# Reshaping a minibinder against ribosomal protein uS8c

A phenylalanine on a strand of the target, small ribosomal subunit protein uS8c, offered its aromatic ring to both the third and fourth helices of an 85-residue minibinder.

Target sequence: MRDSISNLFTSIRNASLVRCQTVTVPKIKINQKIGKVLLRQGLLNKIENSSEKNCLIFTLKYKKDQPLITQIHPLSRPGCRVYVPSHQIPEFCGKLGIILISTSRGILTDREARKLSIGGELLGFVS

Starting binder: HMSEEEMIRKIREYVEKNERLKELFEKFLELAKEYPEIKPILLIILNVIVNVVKRKGRTKKGEEIVEFVLETAIEIAEDVARQNQ

Modelled complex:
């Protein structure tokens, strides 16, 4: 069975493809952490907490009738962890996107990790 | 630091003696050539594989990770291709 991160990414990707305004995901720590990164990067409009249903509600962001999140995919799973030092984090060419990295400072983007000169394990990418 | 061509050459050397990895890598490159919108993802995947090659070498675990990354890369590339049809 795929891990929680893969399930989260699939939920967001499917909601974006059919242009849903929100996506509801389980309220677990990893989803909260990734959601906060997406929010501060401007890829979500807001995150709401439904305490009654133990879930998070991510409001997706759209520009000109197109989702801001078009690609979201995992790059690691428990048996296949991928570590990269800060100087080997690739830059996107010609398209804005982020790489989600698990570090000692929490989940950061490629740019945040590079600014702090720390590496980590690649979780996935969002573009 | 490494150019796209340098990364491809290094990975080709790595997968040369493993037919499954060679097949996966060449299939991914073919998809990336056919669908230019895969280029940003190509660069990420190449960089990830080069990092695994440098850190794990030609070990069974290293090859398992490279196989996973390549299978994932192909899955992503095919998904992008589908979205453009």
């Amino acid at each position: 069975m795929r891990d929680s991160i893969s399930n989260l990414f699939t939920s967001i990707r499917n909601a974006s493809l059919v242009r849903c305004q929100t996506v509801t995901v389980p309220k677990i720590k990893i989803n909260q952490k990734i959601g906060k990164v997406l929010l501060r990067q401007g890829l979500l409009n807001k995150i709401e907490n439904s305490s009654e249903k133990n879930c998070l509600i991510f409001t997706l962001k759209y520009k000109k009738d197109q989702p801001l999140i078009t690609q979201i995919h995992p790059l690691s799973r428990p048996g296949c962890r991928v570590y990269v030092p800060s100087h080997q984090i690739p830059e996107f060419c010609g398209k804005l996107g982020i790489i989600l990295i698990s570090t000692s400072r929490g989940i950061l983007t490629d740019r945040e990790a590079r600014k702090l000169s720390i590496g980590g394990e690649l979780l996935g990418f969002v573009s | 630091h490494m150019s796209e061509e340098e990364m491809i050459r290094k990975i080709r050397e790595y997968v040369e003696k493993n037919e499954r990895l060679k097949e996966l890598f060449e299939k991914f490159l073919e998809l990336a050539k056919e669908y230019p919108e895969i280029k940003p993802i190509l660069l990420i995947i190449l960089n990830v594989i080069v990092n695994v090659v440098k850190r794990k070498g030609r070990t069974k675990k290293g090859e398992e990770i490279v196989e996973f990354v390549l299978e994932t890369a192909i899955e992503i590339a095919e998904d992008v291709a589908r979205q453009n049809q």

That residue, F125, met the binder's I41, I44 and I76. Helix 3 also lay against the target's V82, V84, P90 and F92, while helix 4 reached its loop from L75 to C80. All structures and binding effects described here were computed, not measured. Each step tested one binder mutation against the reference, meaning the best design so far.

## Step 1: D79Y

Against the starting reference, D79Y was predicted to bind worse. The aspartate, on helix 4, had only grazed the target's Q71 and H73. The tyrosine variant could not be placed reliably, so its contacts offered no explanation.

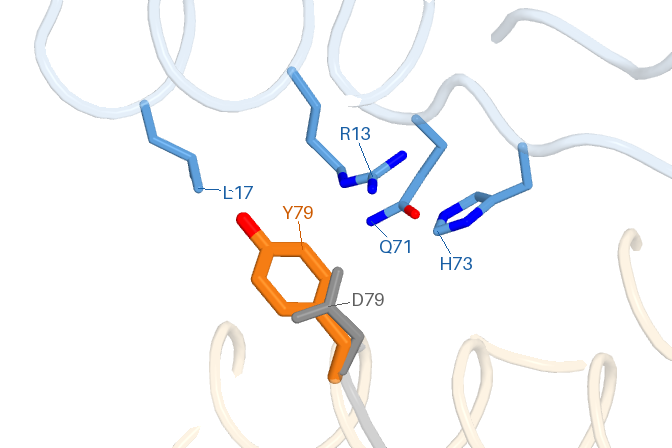
D79Y laid onto the earlier pose, with the old side chain gray, the new one orange, and target R13, L17, Q71 and H73 blue. Dashes in these pictures mark polar contacts in a single prediction; the text goes by what most predictions agree on, which may be fewer bonds.

## Step 2: I65M

After I65M, the binder was expected to bind much as before. Both side chains rested on the target's C80 from helix 4, suggesting that either hydrophobic shape sufficed. Isoleucine stayed.

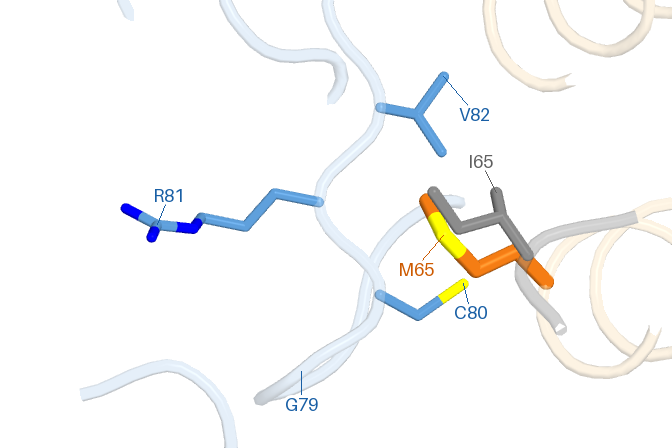
I65M beside target G79, C80, R81 and V82.

## Step 3: D79K

Introducing D79K impaired predicted binding. It reversed the charge near the target's Q71 and H73, and no trustworthy pose emerged. Since neutral tyrosine had also fared poorly, losing the aspartate may have mattered most.

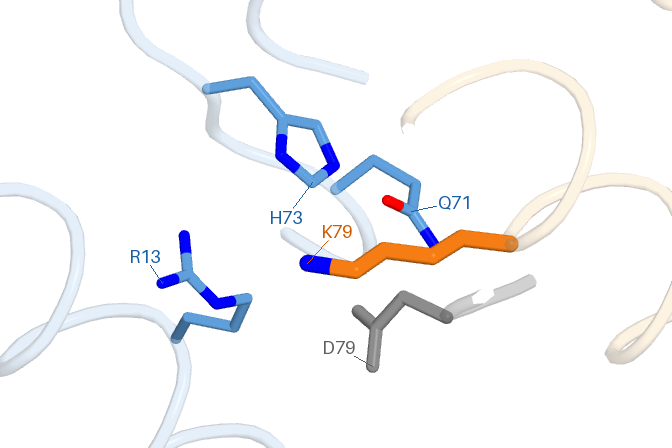
D79K with target R13, Q71 and H73.

## Step 4: V80H

V80H was flagged as probably indistinguishable from the reference and was not kept. Valine and histidine alike merely brushed the target's Q71, so this helix 4 position seemed peripheral.

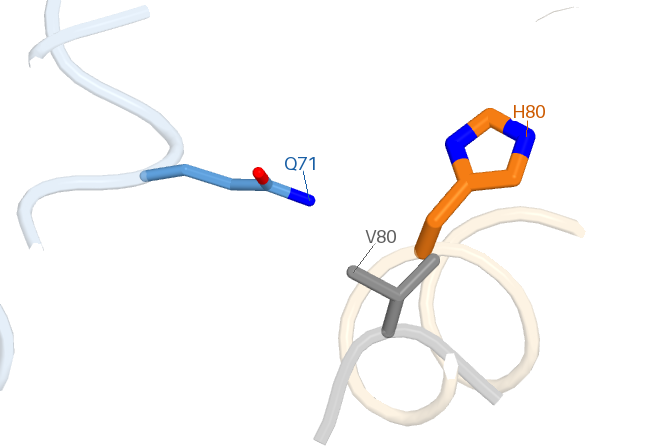
V80H near target Q71.

## Step 5: V69F

The computed verdict on V69F was improved binding. On helix 4, valine had scarcely reached the target's V82, whereas phenylalanine packed against both L75 and V82, plausibly filling hydrophobic space. The pose shifted: binder D79 gained a hydrogen bond to target H73, and binder I44 traded target F125 for P90. This variant became the reference.

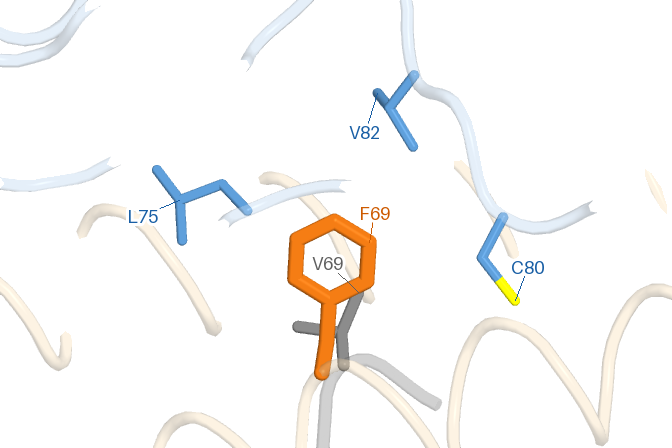
V69F with target L75, C80 and V82.

## Step 6: V52Y

Compared with that reference, V52Y was predicted to bind far better. Tyrosine on helix 3 turned a glancing contact with the target's V82 into packing, probably through its longer reach. Nearby, binder V48 moved from target V82 to L122, and binder I44 and N51 gained packing on target E91 and Q88, respectively. Y52 was carried forward with F69.

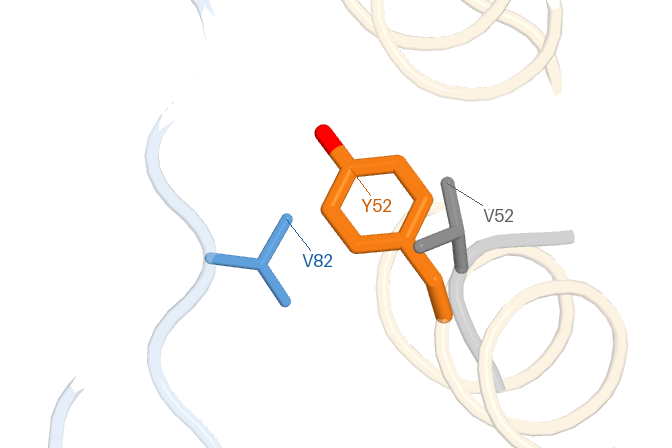
V52Y and target V82, with the old binder laid onto the new pose.

## Step 7: K61T

After K61T, modelled binding was far looser. The helix 4 lysine had hydrogen-bonded to the backbone of the target's G79. Threonine, presumably too short to span that gap, made no lasting target contact, and lysine stayed.

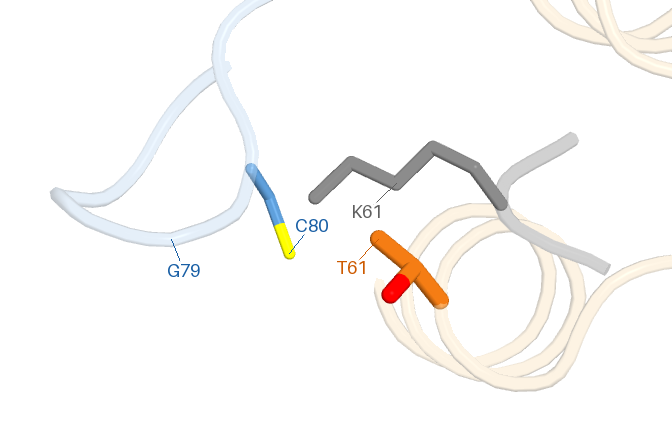
K61T beside target G79 and C80.

## Step 8: R55Q

With R55Q introduced, predicted binding was impaired. From helix 3, arginine had packed against the target's P85 and Q88 and hydrogen-bonded to Q88 and the Y83 backbone. The shorter glutamine kept only the Q88 bond, which likely explained the decline. Arginine was retained.

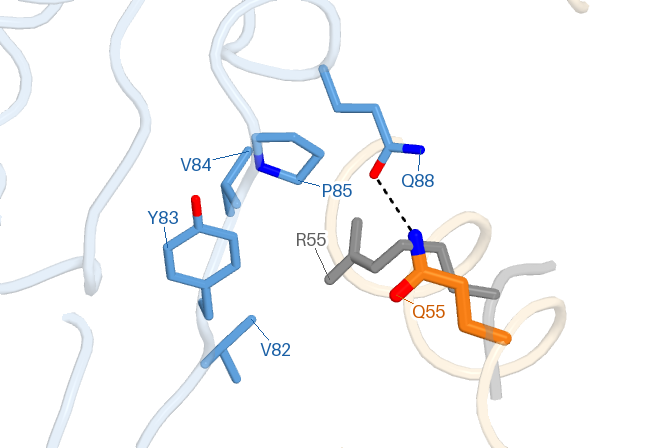
R55Q with target V82, Y83, V84, P85 and Q88.

## Step 9: F68N

The prediction flagged F68N as far looser than the reference. The ring on helix 4 had spread across the target's L75, S76, R77 and C80. Asparagine kept C80 and made a backbone hydrogen bond to R77, apparently poor compensation for that broad surface. Binder Y52 and K61 also lost contacts, and the mutation was dropped.

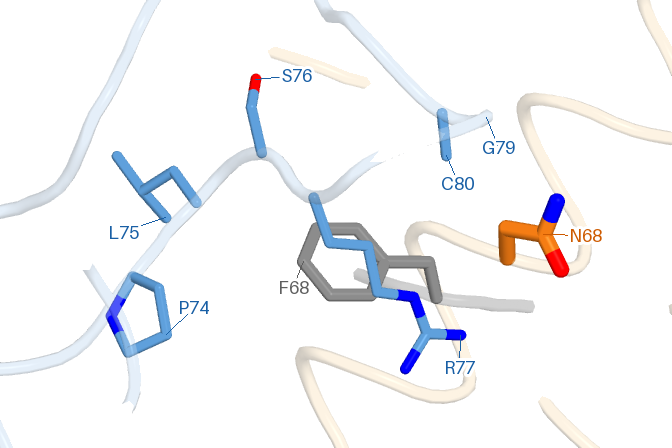
F68N with target P74, L75, S76, R77, G79 and C80.

## Step 10: N51Y

For N51Y, the computed verdict was much worse binding. Tyrosine on helix 3 kept asparagine's packing on the target's Q88 and added P85. However, binder R55 lost its bond to the target's Y83 backbone, and binder I44 lost target E91 and I99. The bulky ring may have displaced more useful interactions, and it was not kept.

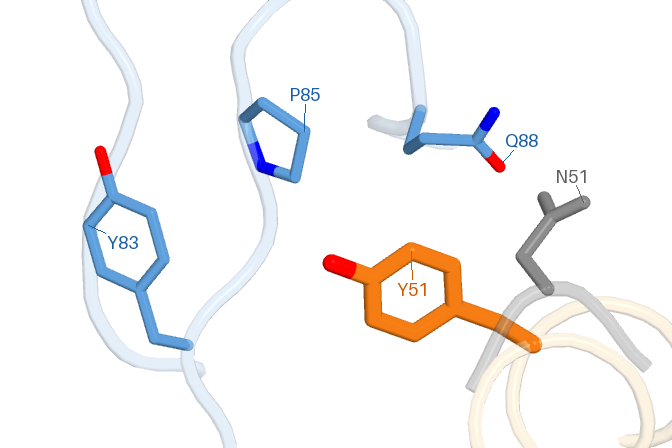
N51Y beside target Y83, P85 and Q88.

## Step 11: V48I

Set against the reference, V48I was predicted to be equivalent. Both helix 3 residues touched the target's P90 and L122. The extra carbon found no new partner, while binder I44 lost some packing. Valine stayed.

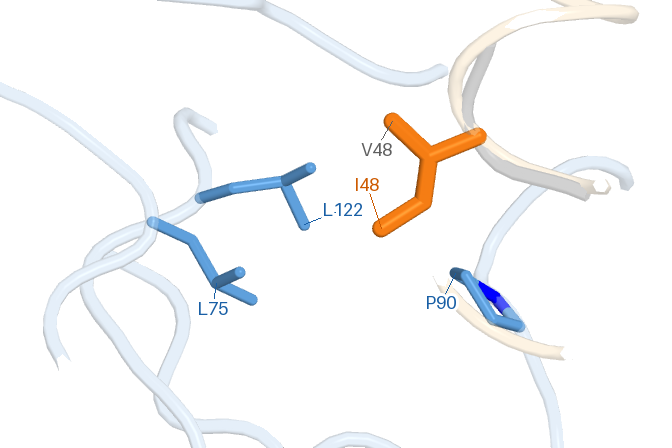
V48I with target L75, P90 and L122.

## Step 12: F68Y

After F68Y, the binder was expected to bind far more loosely. Tyrosine held the target's R77 and C80 but lost L75 and S76, the pose shifted, and binder Y52 came off target V82. Together with F68N, this suggested that the loop suited a wholly nonpolar ring. Phenylalanine remained.

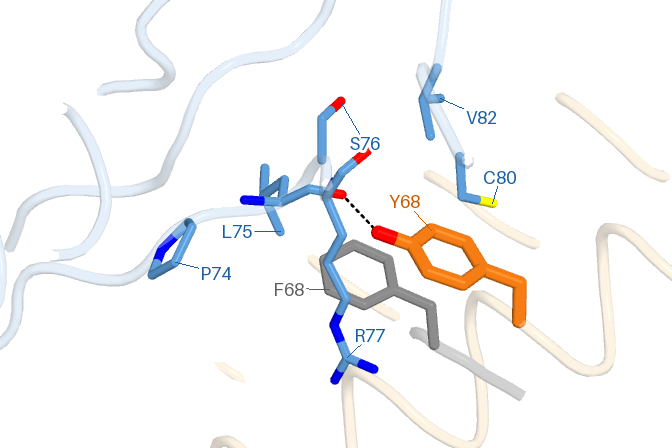
F68Y with target P74, L75, S76, R77, C80 and V82.

## Step 13: I44Q

Introducing I44Q improved predicted binding. Isoleucine on helix 3 had packed against the target's P90, E91, F92 and I99. Glutamine kept P90 and hydrogen-bonded to the E91 backbone; loops often leave such backbone groups free to pair with an amide. The pose shifted, bringing binder I38 onto target F125 and binder I41 onto target P90 and F92, although other packing was lost. The bond, the repacking or both may have helped. Q44 joined Y52 and F69 in the reference.

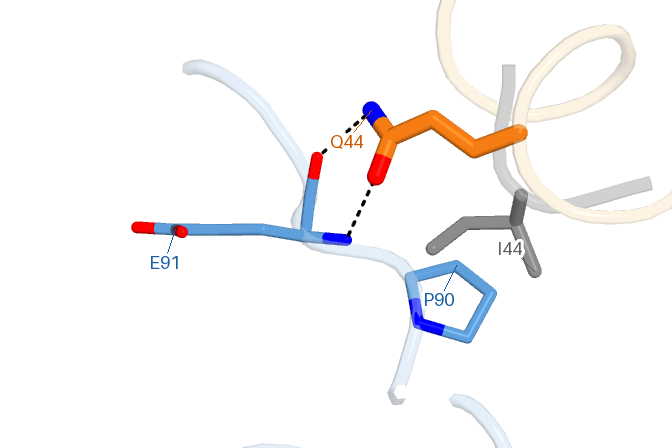
I44Q and target P90 and E91, with the old binder laid onto the new pose.

## Step 14: P36E

P36E was flagged as far looser in the prediction and was discarded. Neither residue in this binder loop touched the target steadily, yet binder I38 lost target F125, and binder I41 and I45 lost target P90. Proline's rigidity may have positioned the start of helix 3.

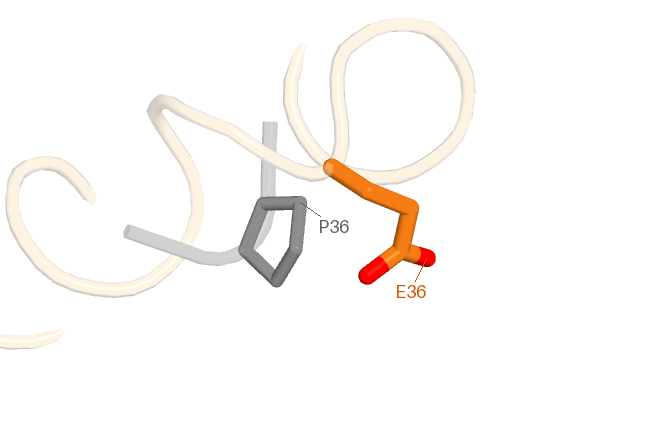
P36E, with no target residue close enough to draw.

## Step 15: I41F

The modelled verdict on I41F was much weaker binding. Phenylalanine on helix 3 retained the target's P90 and F92 but lost F125, as did binder I38 and I45. Despite gains elsewhere, the ring seemed to disrupt a closely fitted hydrophobic cluster. Isoleucine stayed.

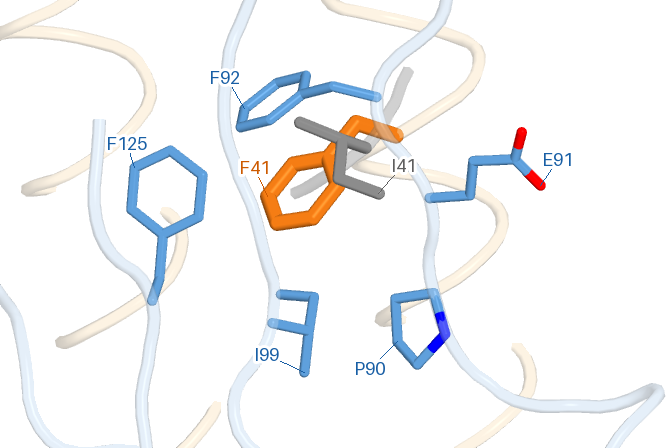
I41F with target P90, E91, F92, I99 and F125.

## Step 16: E37D

Relative to the reference, E37D was predicted to bind worse. Glutamate in the binder loop had skimmed the target's L96, while the shorter aspartate held no stable contact. As with P36E, helix 3 lost packing on target F125 and P90, suggesting an indirect effect. Glutamate was retained.

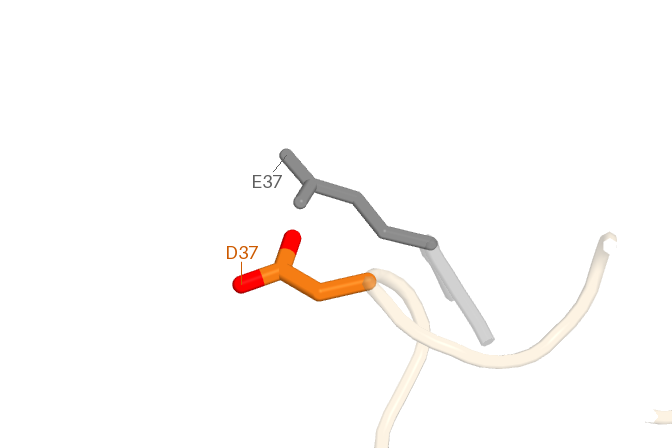
E37D, with the old binder laid onto the new pose and no target residue near enough to draw.

## Step 17: I49F

After I49F, predicted binding was about the same. From helix 3, phenylalanine added the target's L75 and L122 to the existing V82 contact. However, binder Q44 lost its bond to target E91, and binder I41 and I45 left target P90. Gains and losses may have cancelled, and the reference stood.

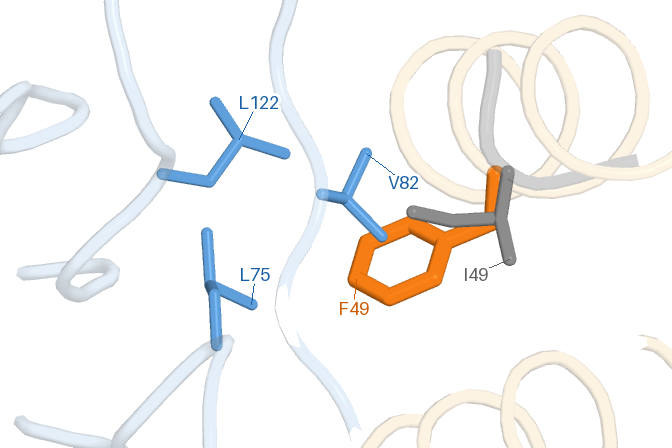
I49F with target L75, V82 and L122.

## What the target wanted from a binder

The best design carried V69F, V52Y and I44Q. It had a confidently modelled interface and was predicted to bind far better than the start.

Final binder: HMSEEEMIRKIREYVEKNERLKELFEKFLELAKEYPEIKPILLQILNVIVNYVKRKGRTKKGEEIVEFFLETAIEIAEDVARQNQ

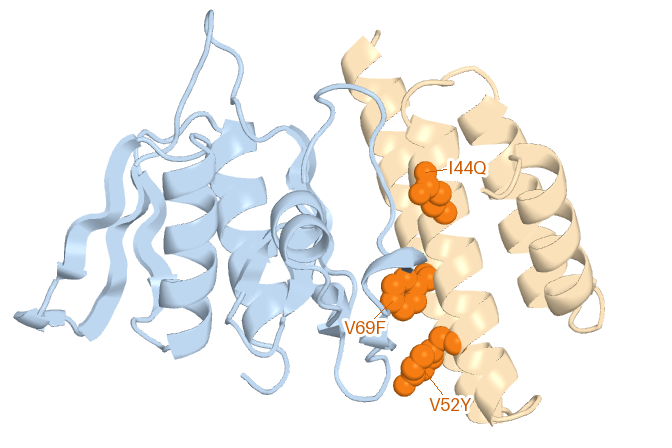
The final complex, with the target pale blue, the binder pale orange and the mutated side chains Q44, Y52 and F69 as orange spheres.

The predictions favored aromatic residues at binder positions 52 and 69, against the target's V82, and phenylalanine at 68, across the target's L75 to C80 loop. Binder isoleucines 38, 41, 45 and 76 gathered around target F125, although only position 41 was varied. Positions 48, 49 and 65 tolerated the other hydrophobic residues tried, without benefit.

Long polar side chains were favored where they could reach the target's backbone: binder K61 to G79, Q44 to E91 and, in the pose where it was tested, R55 to Y83.

The predictions argued against shortening binder K61 or R55, adding polarity at 68, or placing large rings at 41 or 51. They also favored keeping binder P36, E37 and D79, since having little or no target contact did not make a position safe to change.